The target is a type II toxin-antitoxin system RelE/ParE family toxin from an unclassified Rhizobium.

Target sequence: MKVVLTLKAASDLRAINDYISLTDPNAALSIVRRLRASMRALGDMPERFSVLPGYEETGLRRRVEGNHLIIYEISLGRVYIVHVVHGASDLEALLRGRGREQPSDGG

Starting minibinder sequence: NEEEEEEEKERKAYEELKKIYEKYLEKFEKLFGPDYLGEVGDKLSIIFFQYYFQALLVDEDDPDFDELFKDFEETLEELIEEAKKKKKQ

Predicted structure:
Amino acid sequence: MKVVLTLKAASDLRAINDYISLTDPNAALSIVRRLRASMRALGDMPERFSVLPGYEETGLRRRVEGNHLIIYEISLGRVYIVHVVHGASDLEALLRGRGREQPSDGG
Amino acid sequence: NEEEEEEEKERKAYEELKKIYEKYLEKFEKLFGPDYLGEVGDKLSIIFFQYYFQALLVDEDDPDFDELFKDFEETLEELIEEAKKKKKQ
């Protein structure tokens, strides 16, 4: 199954890389490469990971990689990476309102 | 080694996408001026990183790898055409 990185998830990854690079550029590179490998692997059996608790209606799922969460959904035969967040992040604050965010373009 | 192979793939993808990106930054500036480029520059840079990370999710010999560079260029052209429509209005 093809794995697609959304614009928002790309912004998250850039922010993660930039933040960690301030103190340890080699750690930043390693973490980003691990996240990328975990995202790539979601192309295989992506339904094996749980639906995100509290967001069951959205179909959002999560995969843990190290200290980060990869938030994704399966749509139209593809895996969309929606967000990448630190596990200690205030997930409720980041996803509040976004759990109901849908393309409202009906026409 | 594996680390060196990953570095080379990252460098190759970055360099190829950067050539397209810089060409279009220049086009945006010439068509719409530096103030407009300043307004949209962050969005364009995020789109650049989106395609860069996406390219690293596929193998170099996958046809989708080369298709991503064409898709990136098409996306930037669409943004130019949208901006032209706004200027005419």

Nothing here was measured: all structures and effects on binding are computational predictions.

Is binding worse or better with Leu56→Lys? In the starting design, our first template, this leucine in the binder's second helix rests against the target's Arg36.

Prediction: Worse. Lysine still lies against Arg36 and adds a backbone hydrogen bond to the target's Arg40, but the salt bridge from binder Glu10 to target Arg33 disappears. A positive charge probably sits poorly among these arginines.

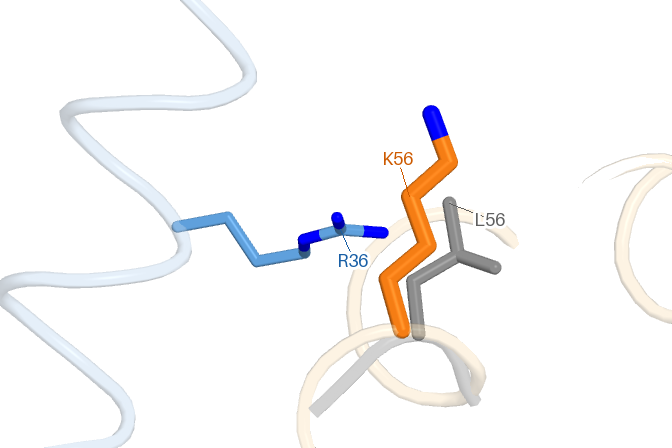
Leu56→Lys beside target Arg36, with the old side chain gray, the new one orange and target residues blue. The close-ups each come from a single predicted structure, whose polar contacts are dashed; the description keeps to bonds found in a majority of the models.

Is binding impaired by Glu6→Arg together with Leu56→Ile? Glu6, in the binder's first helix, forms a salt bridge with the same target Arg36 that Leu56 touches.

Prediction: Yes, severely. The variant has no reliable bound arrangement. Turning a salt bridge into a repulsion is a plausible cause, though the isoleucine may share the blame.

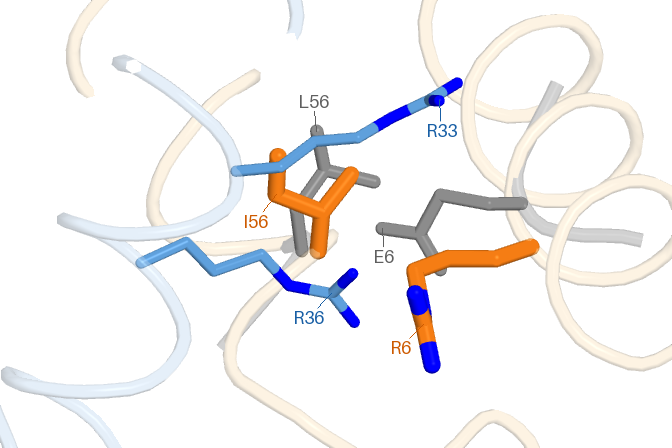
Glu6→Arg and Leu56→Ile near target Arg33 and Arg36.

Do Gln50→Leu and Leu56→Met compromise binding relative to the template? Gln50, in the second helix, hydrogen-bonds to the backbone of target Leu5 and touches Leu7 and Ala10, while Leu56 meets Arg36.

Prediction: Yes, they do. Leu50 touches all of those neighbors but cannot make the hydrogen bond. Met56 stays against Arg36, and Glu6 loses its salt bridge. Covering the edge of a target strand without a polar partner may be costly, but the substitutions' effects cannot be separated.

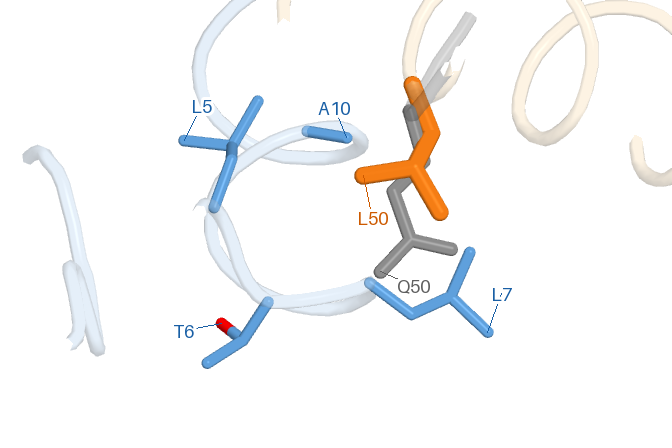
Gln50→Leu beside target Leu5, Thr6, Leu7 and Ala10.

In which direction do Phe53→Ser and Val58→Asp shift affinity? Phe53, in the second helix, nestles against target Leu5, Leu13 and Val32; Val58, in the following loop, only grazes Arg40.

Prediction: Upward; affinity likely rises. Ser53 hydrogen-bonds to target Arg36, Asp58 brushes Lys2, Val3 and Arg40, and binder Leu57 now reaches Met39. The salt bridges from binder Glu6 and Asp64, to Arg36 and Lys2 respectively, are lost. A smaller residue may let the helix settle, and an acid may suit the basic surroundings, but neither can be credited alone. This variant becomes the template.

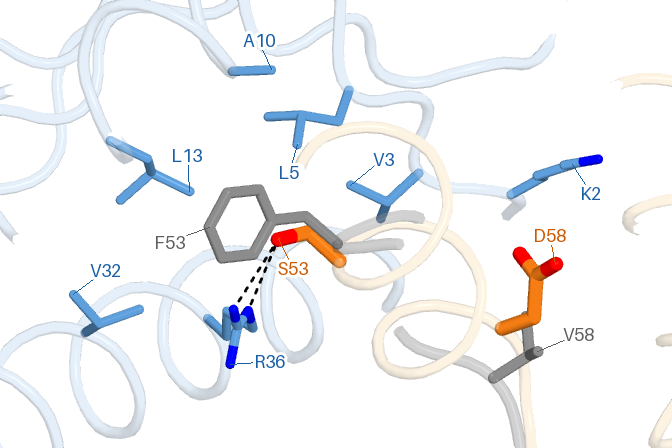
Phe53→Ser and Val58→Asp with target Lys2, Val3, Leu5, Leu13, Val32 and Arg36.

Does Phe49→Tyr make binding worse or better? This second-helix ring lies against target Leu13 and Arg14.

Prediction: Better. Tyrosine keeps the same partners, so the contacts do not explain the gain. Perhaps the ring preserves the packing while the hydroxyl suits the polar surroundings. Tyr49 joins the template.

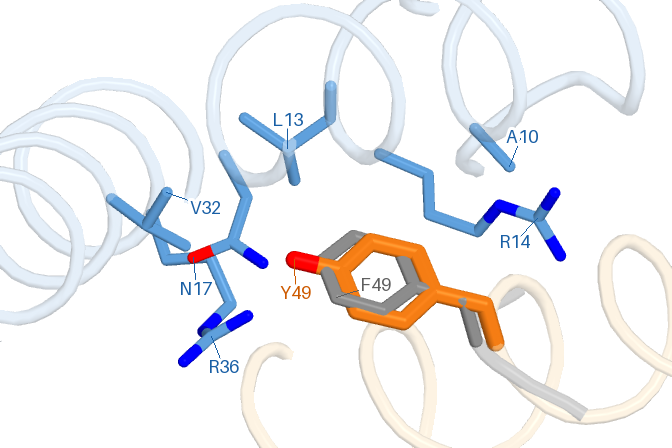
Phe49→Tyr among target Leu13, Arg14, Asn17 and Arg36.

Is binding impaired by Leu56→Pro? In the current template, Leu56 leans on target Arg36 and makes a backbone hydrogen bond to Arg40.

Prediction: Yes, badly. Proline only skims those arginines, and the hydrogen bond is gone. Lacking an amide hydrogen, it probably distorts the end of the helix.

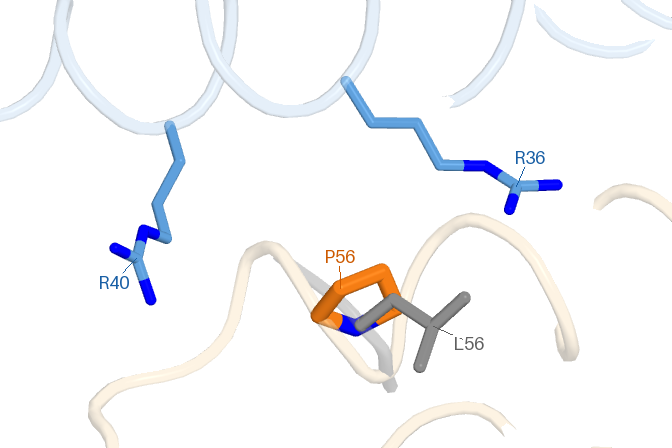
Leu56→Pro beside target Arg36 and Arg40.

Does pairing Glu6→Thr with Leu56→Lys compromise binding? Glu6 now has only a glancing contact with target Arg40, whereas Leu56 engages Arg36 and Arg40.

Prediction: Yes, heavily. No dependable complex emerges. Removing an acid and adding a base both make the binder more positive, which probably disfavors this arginine-rich face.

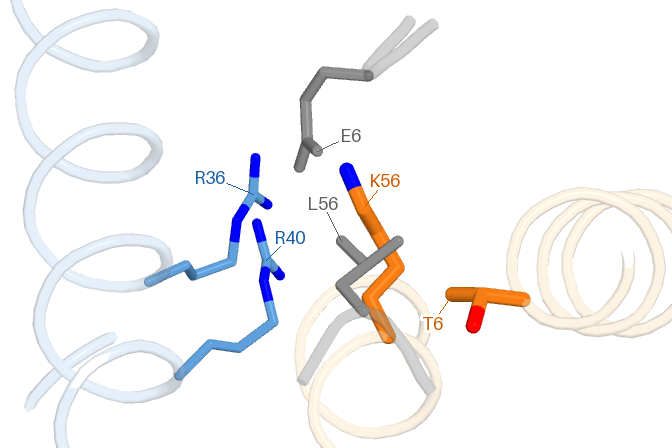
Glu6→Thr and Leu56→Lys near target Arg36 and Arg40.

Which way does Ile46→Leu move affinity? Ile46, early in the second helix, sits against target Leu7, Ser11 and Arg14.

Prediction: Neither way; affinity is likely about unchanged. Leucine retains these contacts, and both it and binder Tyr49 pick up target Ala10. The site seems to accept either hydrophobic shape, and the template keeps Ile46.

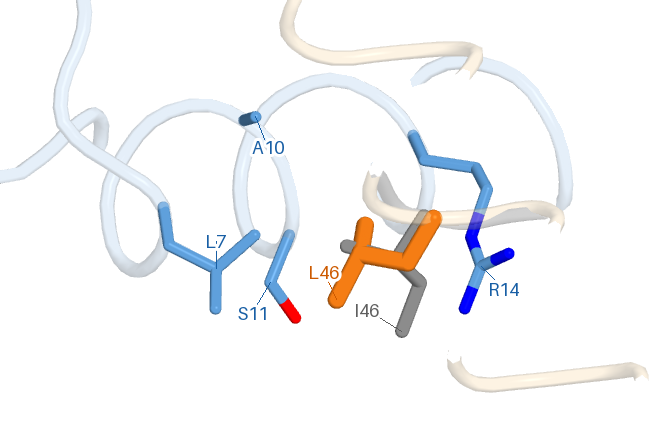
Ile46→Leu against target Leu7, Ala10, Ser11 and Arg14.

Is binding worse or better with Leu56→Ile alone? The leucine supplies packing against target Arg36 and the backbone hydrogen bond to Arg40.

Prediction: Worse. Isoleucine keeps the packing but loses the hydrogen bond. Branching close to the backbone may suit this helix end less well than leucine's shape does.

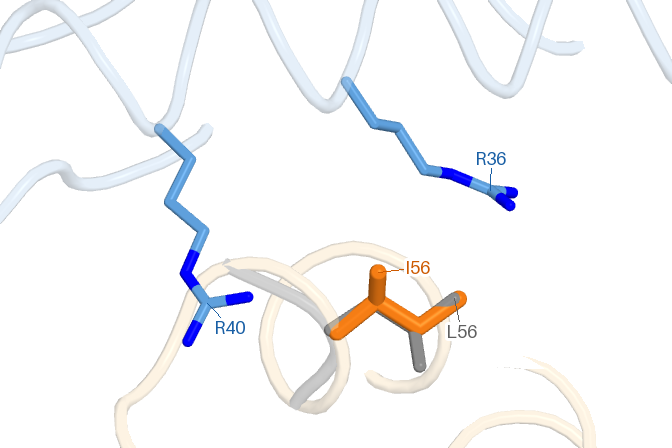
Leu56→Ile next to target Arg36 and Arg40.

Is binding impaired by Glu7→Ala plus Leu56→Met? Glu7, in the first helix, lightly touches target Arg33, and Leu56 holds Arg36 and Arg40.

Prediction: Yes, greatly. Ala7 has no lasting target contact, and Met56 makes only faint contact with Arg36 and Arg40, without the hydrogen bond. Looser packing and the lost negative charge could both contribute.

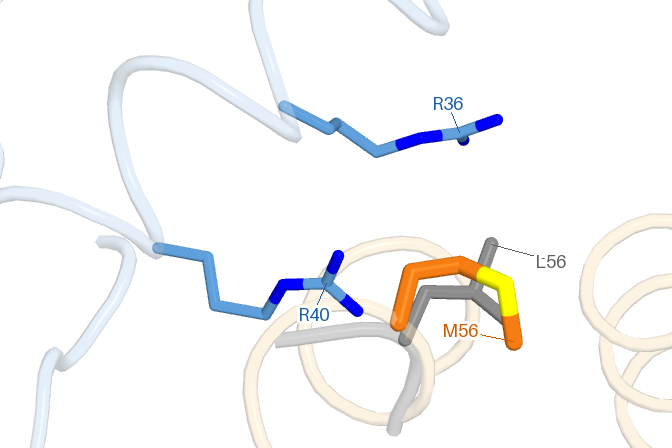
Leu56→Met with target Arg36 and Arg40.

Does Lys9→Trp compromise binding relative to the template? This first-helix lysine lies close to the like charge of target Arg40.

Prediction: Yes, sharply. Tryptophan finds no stable partner on the target. Removing a repulsion might be expected to help, so the contacts leave this unexplained; the bulky ring may disturb the binder's own structure.

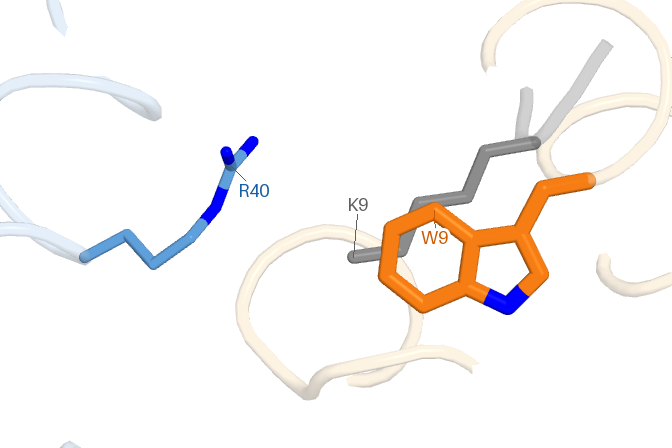
Lys9→Trp near target Arg40.

In which direction does Leu57→Gln shift affinity? Leu57, at the end of the second helix, is tucked against target Arg36, Met39 and Arg40.

Prediction: Downward; affinity likely drops steeply. The variant cannot be placed on the target with confidence. Methionine and the hydrocarbon stems of the arginines probably form a greasy pocket that ill suits a polar amide.

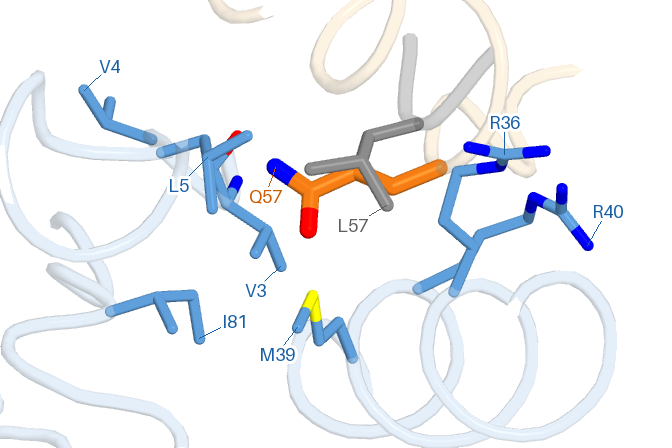
Leu57→Gln, overlaid on the template's pose, among target Val3, Leu5, Arg36, Met39 and Arg40.

Does binding get worse or better with Tyr49→Asn? The tyrosine covers target Leu13 and Arg14.

Prediction: Far worse. The bound position becomes uncertain. Asparagine is polar but short and has no ring, which suggests that polarity helps here only when aromatic packing is kept.

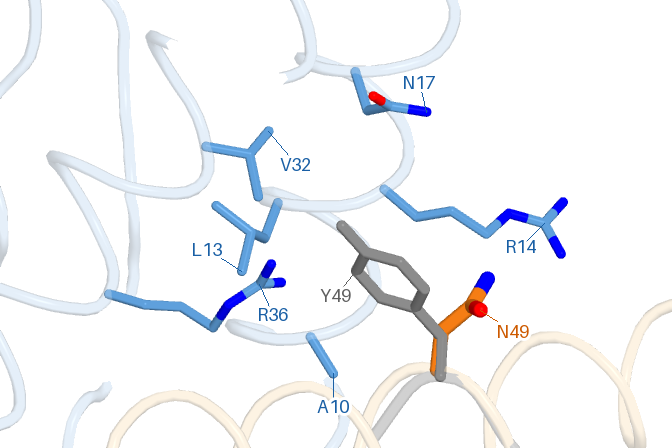
Tyr49→Asn, overlaid on the template's pose, near target Leu13, Arg14 and Asn17.

Is binding impaired by Leu57→Ile? Here the leucine again starts out against target Arg36, Met39 and Arg40.

Prediction: No, it is roughly preserved. Isoleucine keeps those partners and also reaches target Val3 and Leu5. Matching leucine's size and hydrophobicity is apparently enough, and the template retains Leu57.

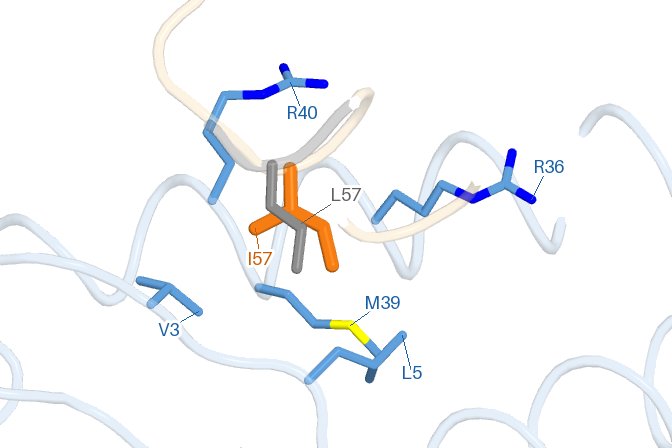
Leu57→Ile among target Val3, Leu5, Arg36, Met39 and Arg40.

Does Glu6→Asp compromise binding? The template's glutamate just reaches target Arg40.

Prediction: Yes, it does. Aspartate keeps the charge but has no persistent target contact. Losing so slight a contact explains little; shorter reach and aspartate's lower helix propensity may both matter.

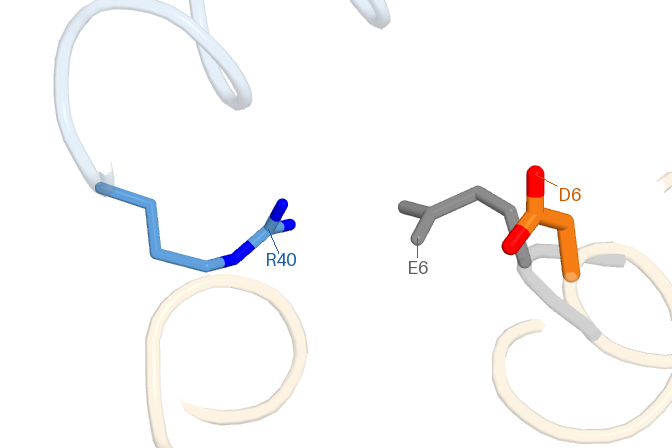
Glu6→Asp near target Arg40.

Which way does affinity move when Glu6→Asp is combined with Tyr52→Gly? Glu6 grazes target Arg40, and Tyr52, in the second helix, grazes Arg36.

Prediction: Downward; affinity likely drops. Neither new residue stays in touch with the target. Binder Glu10 loses its salt bridge to Arg33, Ser53 its hydrogen bond to Arg36, and Leu57 its contact with Met39. Glycine may loosen the helix, but Asp6 alone is already predicted to weaken binding.

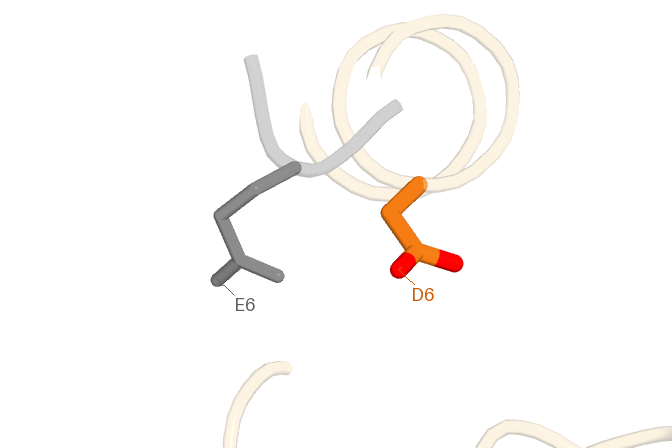
Glu6→Asp, with the template overlaid on the variant's pose and no target residue near enough to draw.

Is binding worse or better with Tyr49→Phe and Tyr52→Met? Tyr49 rests on target Leu13 and Arg14, while Tyr52 lies at the fringe of Arg36.

Prediction: Much worse. Both replacements keep the old contacts, and binder Ile46 even gains target Ala10, so contacts do not account for the decline. Undoing the earlier tyrosine substitution probably contributes, while the share of Met52 is unknown.

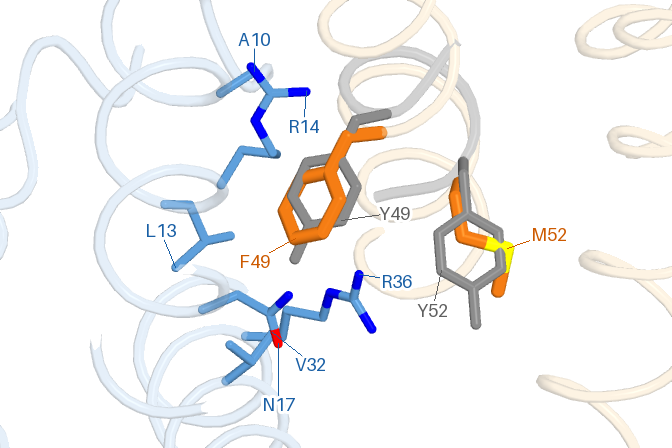
Tyr49→Phe and Tyr52→Met with target Leu13, Arg14, Asn17 and Arg36.

Is binding impaired by Leu57→Phe? The leucine occupies the site lined by target Arg36, Met39 and Arg40.

Prediction: Yes, strongly. Phenylalanine touches these residues plus Val3 and Leu5, just as isoleucine does, so the contacts alone cannot tell the two apart. The rigid ring is probably too large to fit comfortably.

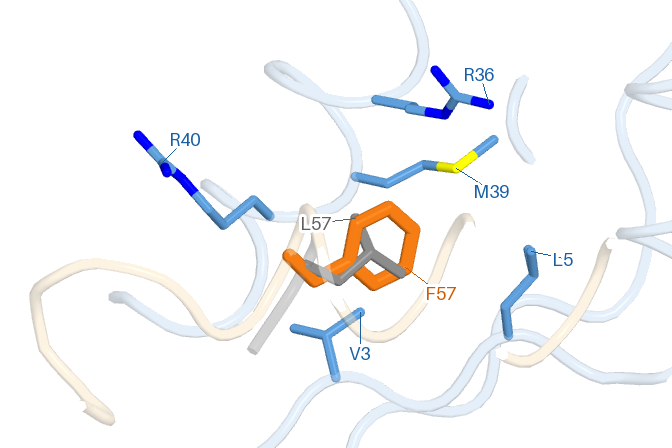
Leu57→Phe among target Val3, Leu5, Arg36, Met39 and Arg40.

Do Glu7→His and Leu57→Phe together compromise binding? Glu7 brushes target Arg33, and Leu57 sits against Arg36, Met39 and Arg40.

Prediction: Yes, severely. His7 still brushes Arg33, while Phe57 extends to Val3 and Leu5 and adds a backbone hydrogen bond to Arg40. Binder Ile46 gains Ala10, and Tyr52 and Ser53 press against Arg36. The added contacts bring no predicted rescue, and Phe57 by itself could explain the loss.

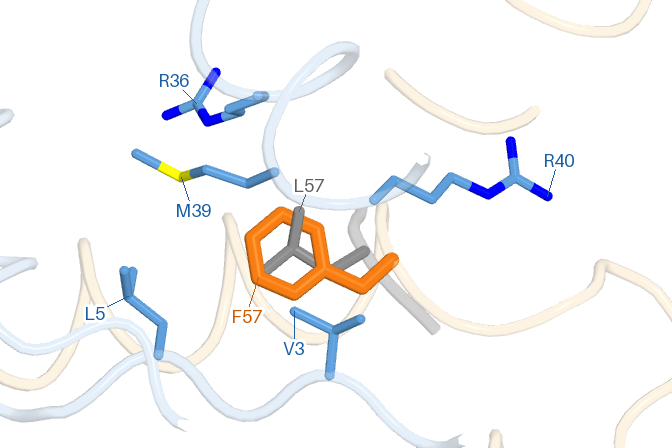
Leu57→Phe with target Val3, Leu5, Arg36, Met39 and Arg40.

The best design overall carries Phe49→Tyr, Phe53→Ser and Val58→Asp. It is predicted to bind far better than the starting design, through a confidently modelled interface in which Asp58 forms a salt bridge with target Lys2.

Final sequence: NEEEEEEEKERKAYEELKKIYEKYLEKFEKLFGPDYLGEVGDKLSIIFYQYYSQALLDDEDDPDFDELFKDFEETLEELIEEAKKKKKQ

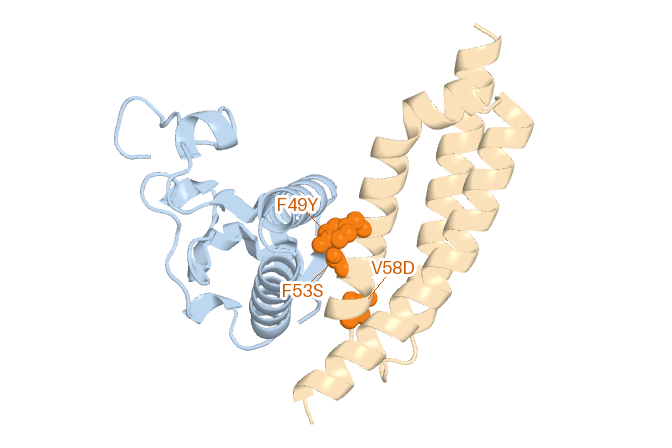
The final complex, with the target pale blue, the binder pale orange and side chains that differ from the start as orange spheres.

For this target, the predictions favor a binder whose second helix carries the interface. They favor tyrosine at 49, against target Leu13 and Arg14, and leucine at 56, against Arg36. Positions 46 and 57 take leucine or isoleucine about equally well. Ser53 and Asp58 are favored as a pair, offering a small hydrogen-bonding partner to Arg36 and an acid to Lys2.

The modelled interface also retains Gln50 and Gln54, which hydrogen-bond to the target's strand backbone, Asp42 and Ser45, which engage Arg14, and Glu10, which pairs with Arg33. None of these was varied on its own.

The predictions disfavor added positive charge near the arginines, every replacement tried at 56, glutamine or phenylalanine at 57, and loss of the ring at 49. They also favor keeping Glu6 and Lys9, although neither makes a strong attractive contact in the final model. Throughout, side-chain shape and chemistry are a better guide to predicted binding than extra contacts.